Scientist: The target is the xRRM domain of the mouse Lupus La protein homolog: EGKMGCLLKFSGDLDDQTCREDLHFLFSNHGEIKWVDFARGAKEGIILFKEKAKEALEKARNANNGNLLLRNKKVTWKVLEGHAEKEALKKITDDQQESLNKWKSKGGHAGGRFKGSHVFT

The starting minibinder has 67 residues: SIEERVYEFFALRFGDYDEEEVKAFIEYVKNRLRNPNYELPPEIRGYSRERFLLRFRLFLRFLREQQ

In silico complex, binder last:
Amino acid sequence: EGKMGCLLKFSGDLDDQTCREDLHFLFSNHGEIKWVDFARGAKEGIILFKEKAKEALEKARNANNGNLLLRNKKVTWKVLEGHAEKEALKKITDDQQESLNKWKSKGGHAGGRFKGSHVFT
Amino acid sequence: SIEERVYEFFALRFGDYDEEEVKAFIEYVKNRLRNPNYELPPEIRGYSRERFLLRFRLFLRFLREQQ
């Protein structure tokens, strides 16, 4: 469901301070990112683009003379397809829903109403 | 509200966020809406400044998508 060819896997000996926003910054003028599946400290992740990942990658490489670095580290970039693409999309959809559920379960407001009273309700 | 939209933006685009960072962004957004010429404090420079400005652009795009 949705557009195929919109997932870009990245991997390498990534800088420990790498975070999801680094990917948004890197591709900011080359393609709109809808989600980054990446945890700080990991050595790989997956980017979900709004449009075709190949186009975003090509634009980013051209703007960087073919040498697209993530926090000054070399990265292997691969556009996902087939079964790997479908599995990654499912995971990302589930993760986005989980993240939204976490935000809503925290009340979605300033948290003052939990202070000094019963924990629930 | 602006606060609710910003938190939803971070949840759906980033998944994991620092509460203080989100609060700072909320204040930036509110100030920018009140004053189109609002500038980031001069202490925010270079990398951090570029990050805030990008974040604002992404947030506006997110709002258009959610309509």
């Amino acid at each position: 469901e949705g557009k195929m060819g919109c997932l870009l896997k990245f991997s390498g000996d990534l800088d420990d301070q790498t975070c999801r926003e680094d990917l948004h910054f890197l591709f900011s003028n080359h393609g709109e990112i809808k989600w980054v599946d990446f945890a700080r400290g990991a050595k790989e992740g997956i980017i979900l683009f709004k449009e075709k990942a190949k186009e975003a990658l090509e634009k980013a490489r051209n703007a960087n003379n073919g040498n697209l670095l993530l926090r000054n580290k070399k990265v292997t970039w691969k556009v996902l397809e087939g079964h790997a693409e479908k599995e990654a999309l499912k995971k990302i959809t589930d993760d986005q829903q989980e993240s939204l559920n976490k935000w809503k379960s925290k009340g979605g407001h300033a948290g003052g109403r939990f202070k000094g009273s019963h924990v629930f309700t | 509200s602006i606060e609710e939209r910003v938190y939803e933006f971070f949840a759906l685009r980033f998944g994991d966020y620092d509460e203080e960072e989100v609060k700072a962004f909320i204040e930036y957004v509110k100030n920018r809406l009140r004053n189109p010429n609002y500038e980031l404090p001069p202490e925010i420079r270079g990398y951090s400044r570029e990050r805030f400005l990008l974040r604002f652009r992404l947030f506006l795009r997110f709002l258009r998508e959610q309509q």

What is the site like?

Colleague: It spans target helix residues such as R20, E21, H24, Q96 and W103, a strand from K34 to D37, and loop residues including E32 and R40. The three-helix starting binder cannot be placed on it reliably. Every structure and outcome here is a computed prediction, not a measurement.

Scientist: What does changing the binder's L to M at position 12 do?

Colleague: Predicted binding is essentially unchanged. Methionine is a more flexible hydrophobic residue for this spot in helix 1, but neither version has a dependable pose. The starting design remains the parent sequence.

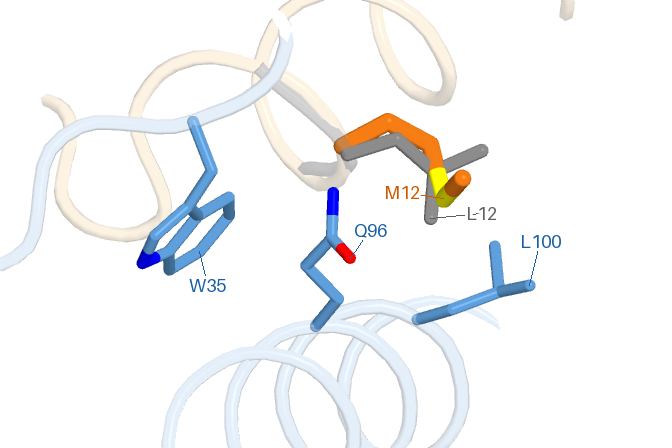
L to M at position 12, with the old side chain gray, the new one orange, and target W35, Q96 and L100 blue. Dashes in these pictures mark polar contacts in a single prediction; the discussion ignores those that don't recur across predictions.

Scientist: And F to Q at position 14 with L to R at position 60?

Colleague: Predicted affinity probably falls, so neither is kept. Helices 1 and 3 each trade a hydrophobic side chain for a polar one, but there are no trustworthy contacts to explain the result.

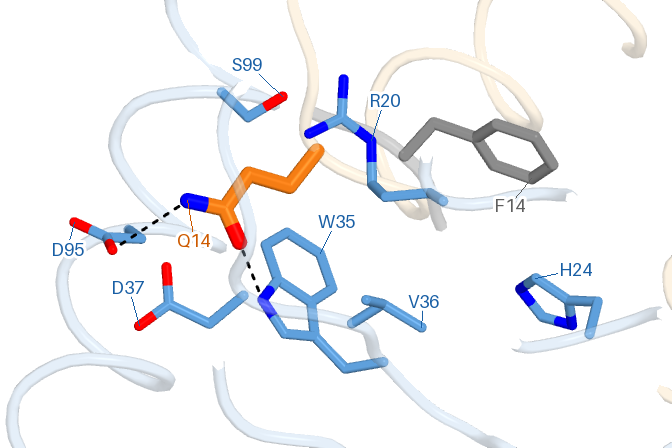
F to Q at position 14, with target residues including R20, H24 and V36.

Scientist: What about L to F at both positions 12 and 58?

Colleague: Predicted affinity holds about level, and the parent sequence stays. Larger, aromatic side chains in helices 1 and 3 leave the binder's placement unresolved.

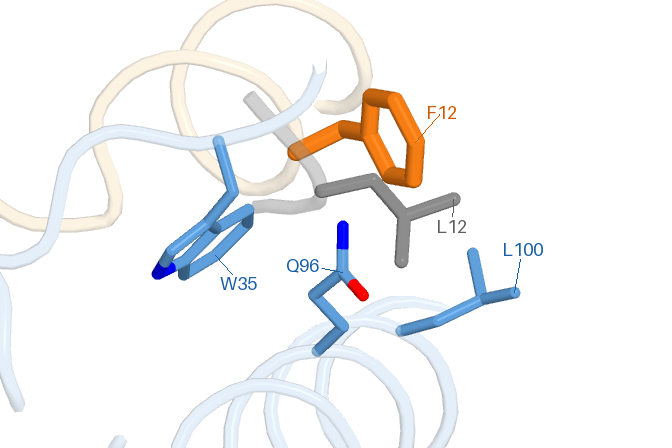
L to F at position 12, with target W35, Q96 and L100.

Scientist: F to H at position 14, plus R to K at position 61?

Colleague: The modelled interface is about as good as before, and neither carries forward. Helix 1 gets a more polar ring and helix 3 keeps its charge, with no clear pose emerging.

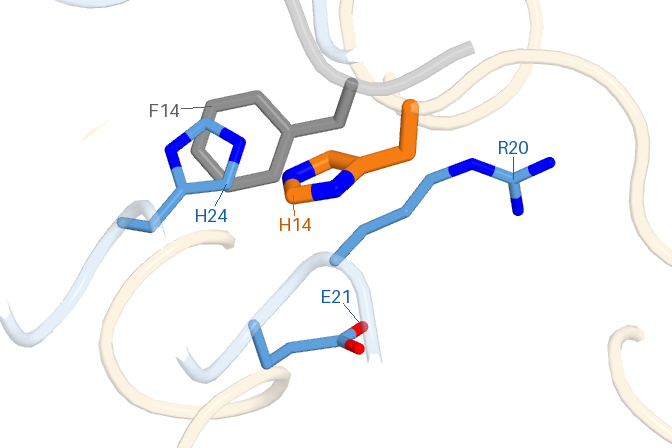
F to H at position 14, with target R20, E21 and H24.

Scientist: How does R to A at position 51 fare?

Colleague: The modelled interface improves slightly, making this the parent sequence. The binder now has a credible pose, with its A51, in helix 3, just grazing target C19 and E21. A small side chain may let the helix approach where arginine is too bulky.

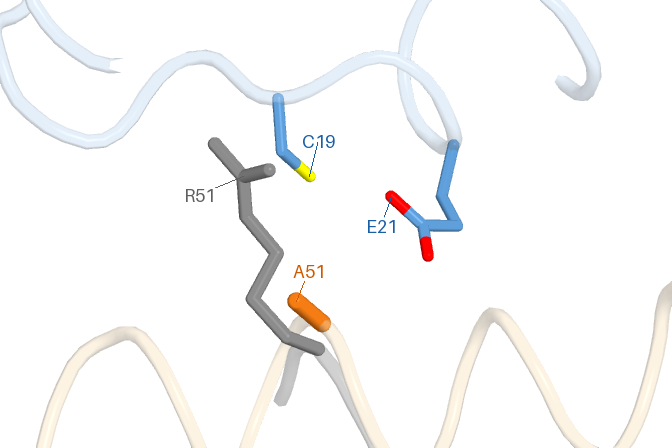
R to A at position 51 near target C19 and E21, with the old binder laid onto the new pose.

Scientist: Take F to Q at position 14, V to I at position 22 and L to Q at position 60.

Colleague: That design is a poorer predicted binder and is dropped. In the parent sequence, binder F14 lies against target R20, E21 and H24, its backbone hydrogen-bonding to R20. Binder V22 rests on target W103, while binder L60 has no lasting contact. The substitutions together leave the pose uncertain, and none can be blamed alone.

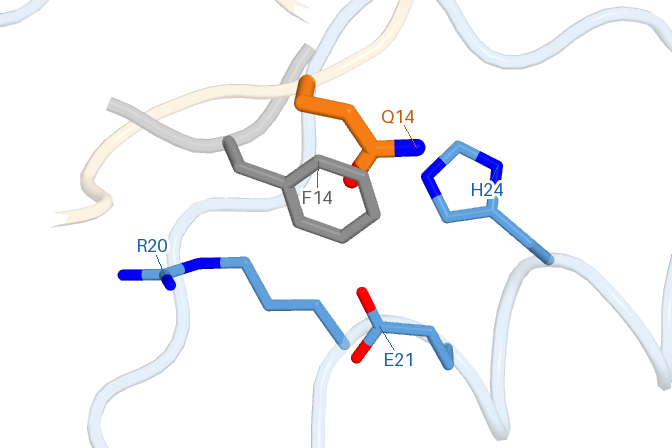
F to Q at position 14, with target R20, E21 and H24.

Scientist: And Y to F at position 28?

Colleague: Predicted binding is probably reduced, so tyrosine stays. Binder Y28, in helix 2, has no consistent target contact, yet without its hydroxyl the pose becomes unreliable. The contacts don't say why.

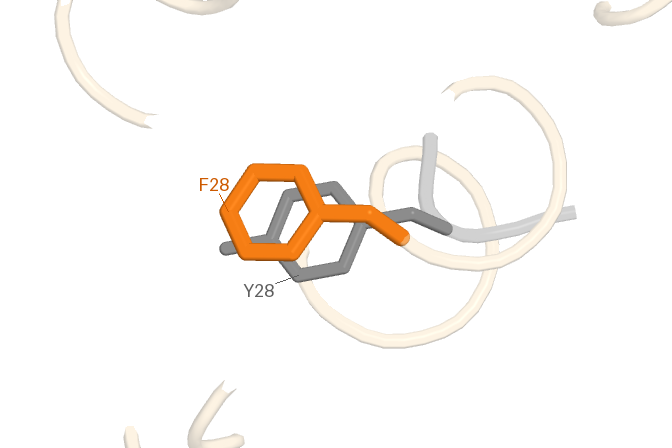
Y to F at position 28, with no target residue close enough to draw.

Scientist: What of F to Q at position 14 with D to P at position 16?

Colleague: Predicted affinity rises sharply, and this becomes the parent sequence. The pose shifts: binder residue 14 leaves target R20, E21 and H24 and forms a backbone-to-backbone hydrogen bond with target V36. Binder P16 keeps the aspartate's backbone bond to target R20 and also sits against target D37. Proline may stiffen the loop while removing a negative charge near that acidic residue, though its effect is not isolated.

Elsewhere, binder E4 meets target W103, binder L12 gains a backbone bond to target Q96 and contact with target F114, and binder A11 loses its backbone bond to target S99.

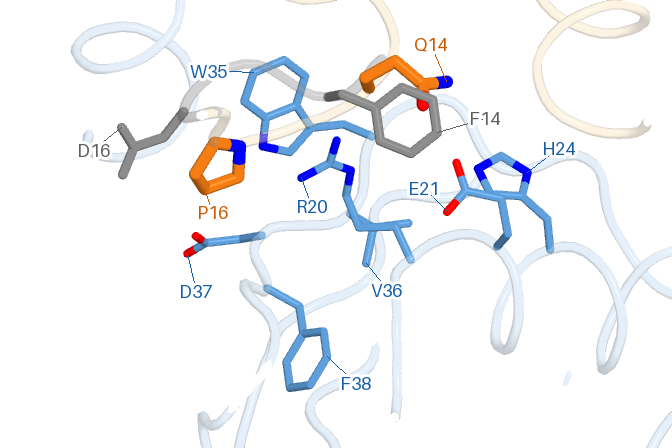
F to Q at position 14 and D to P at position 16, with target residues including R20, V36 and D37.

Scientist: R to D at position 13, V to I at position 22 and R to G at position 45?

Colleague: The modelled interface deteriorates, and the parent sequence stands. In helix 1, binder R13 touches target T121 and hydrogen-bonds to its backbone; D13 instead forms a salt bridge with target K34. Binder residue 22 has no steady contact either way, and loop residue 45 keeps its backbone bond to target R40. The loss cannot be assigned from this design alone.

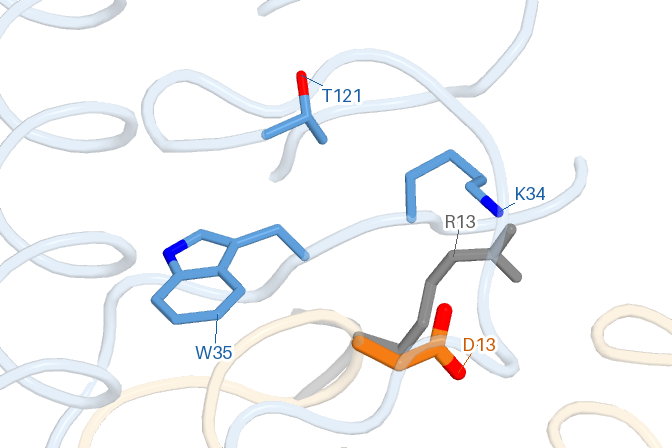
R to D at position 13, with target K34, W35 and T121.

Scientist: How about R to A at position 5 and A to L at position 24?

Colleague: Predicted affinity decreases, so both are discarded. Neither position, in helices 1 and 2, engages the target steadily before or after, suggesting an indirect effect. Binder E8 and L12 lose target F114, and binder R13 loses its bond to target T121, although binder L12 reaches target L100 and binder E19 pairs with target K102.

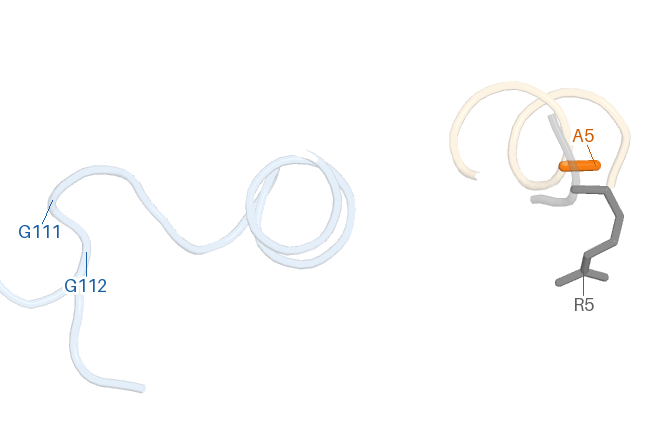
R to A at position 5, with target G111 and G112.

Scientist: And R to D at position 13 alone?

Colleague: Predicted binding is reduced, so arginine stays. Aspartate again trades target T121 for a salt bridge to target K34. Binder E4 loses target W103, and binder E8 and L12 lose target F114. New contacts with target I33, L100 and H109 apparently don't compensate. An attractive charge pair need not help the whole interface.

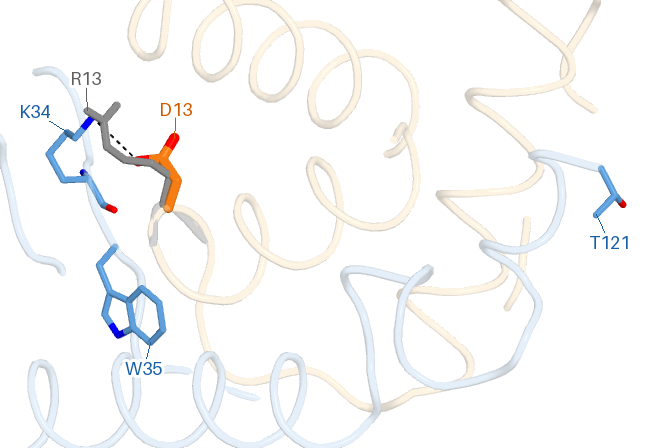
R to D at position 13, with target K34, W35 and T121.

Scientist: What does Q to Y at position 67 give?

Colleague: A poorer predicted binder, which is not kept. Neither residue at the binder's tail holds on to the target. The contacts with target F114 and the bond to target T121 disappear, for no evident reason.

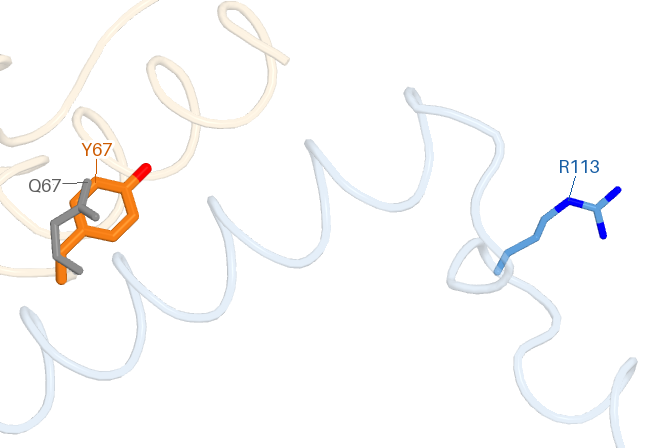
Q to Y at position 67, with target R113.

Scientist: Consider R to D at position 13, V to I at position 22 and E to D at position 43.

Colleague: Predicted affinity falls, leaving the parent sequence in place. Binder D13 swaps target T121 for K34, while binder positions 22 and 43 still lack stable contacts. Binder Y17 gains a hydrogen bond to target R20, but packing on target W103 and D37 is lost, as is binder G46's backbone bond to target R40.

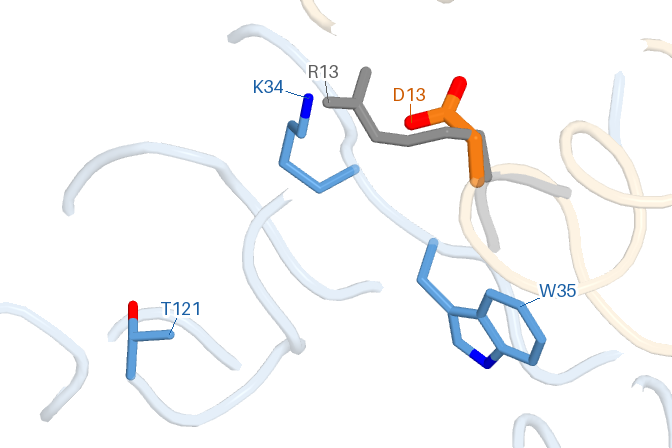
R to D at position 13, with target K34, W35 and T121.

Scientist: R to A at position 5, Y to A at position 17 and R to K at position 57?

Colleague: Predicted binding is slightly improved, and all three enter the parent sequence. In the binder's loop, Y17 leans on target S99, whereas A17 only brushes target R20 and W103. Binder positions 5 and 57 have no persistent contacts either way. Binder E19 gains target K106, perhaps because the loop is less bulky, but no substitution earns sole credit. The target F114 contacts and T121 bond vanish here too, so neither seems essential.

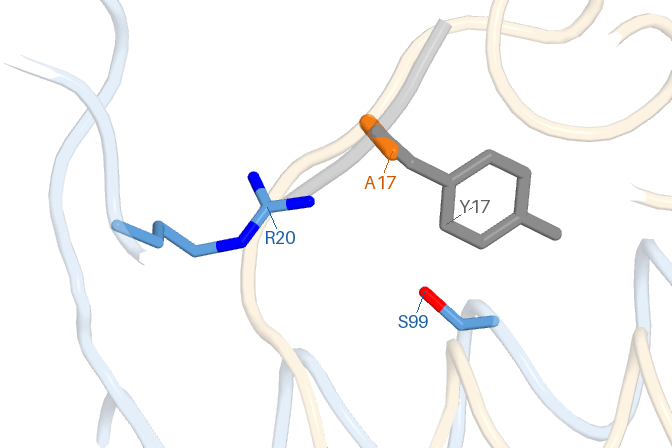
Y to A at position 17, with target R20 and S99.

Scientist: In that background, what about R to D at position 13 with V to I at position 22?

Colleague: Predicted binding is roughly unchanged, so neither is adopted. Binder R13 now sits near the like-charged target K34, and D13 turns that into a salt bridge. Valine and isoleucine both rest on target W103. Aspartate may cost less now that there is no bond to target T121 to give up.

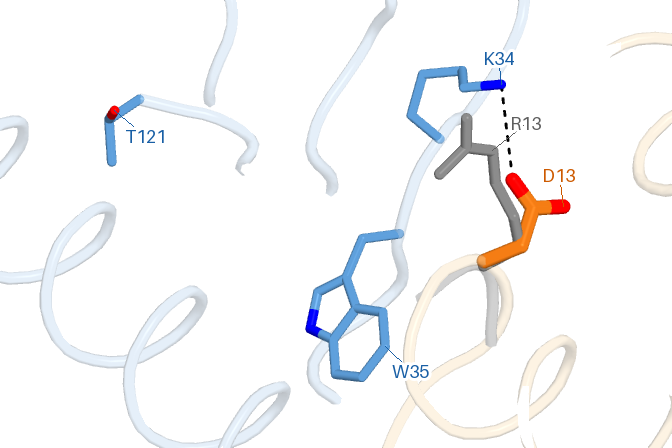
R to D at position 13, with target K34, W35 and T121.

Scientist: And R to L at position 13?

Colleague: The modelled interface deteriorates severely, and arginine is retained. Leucine removes the positive charge beside target K34, yet the binder no longer has a reliable pose. Since either charge preserves a pose, this position may need a polar side chain.

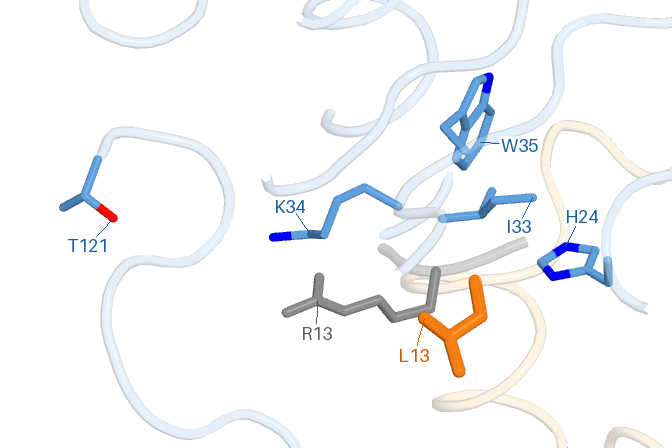
R to L at position 13, with target H24, I33, K34, W35 and T121.

Scientist: Which design is best overall?

Colleague: The one carrying A5, Q14, P16, A17, A51 and K57: SIEEAVYEFFALRQGPADEEEVKAFIEYVKNRLRNPNYELPPEIRGYSREAFLLRFKLFLRFLREQQ

It is a far better predicted binder than the start, with moderate confidence in its interface.

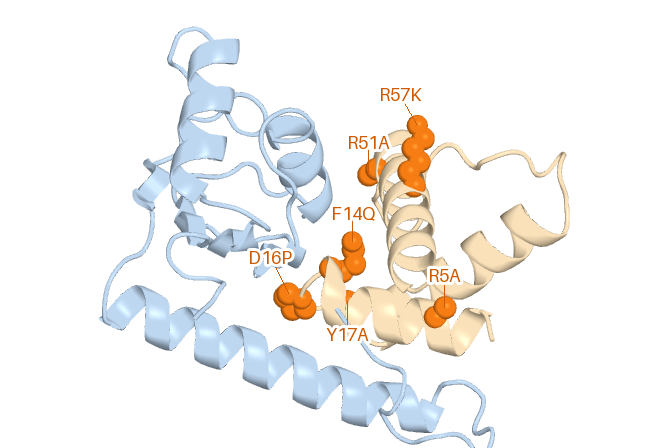
The final complex, with the target pale blue, the binder pale orange, and side chains that differ from the start as orange spheres.

Scientist: So what does this target want from a binder?

Colleague: The predictions favor backbone hydrogen bonds from binder positions 12, 14, 16 and 45 to target Q96, V36, R20 and R40, respectively, with glutamine at 14 and proline at 16 together. They favor largely nonpolar packing: binder Y7 and V22 on target W103, binder A11 and L12 on target L100, binder Y47 on target C19, and binder L54 and L58 on target H24. Acidic binder E19 and E21 pair with target K106 and R20, and basic binder R55 and R61 with target E21 and E32, though these pairs are not individually tested.

The predictions also favor a small residue at binder position 51, possibly at 17 too, and a charged one at 13, where arginine is safest. They argue against leucine at 13, tyrosine at 67 and probably phenylalanine at 28, and against assuming that an added salt bridge brings a gain.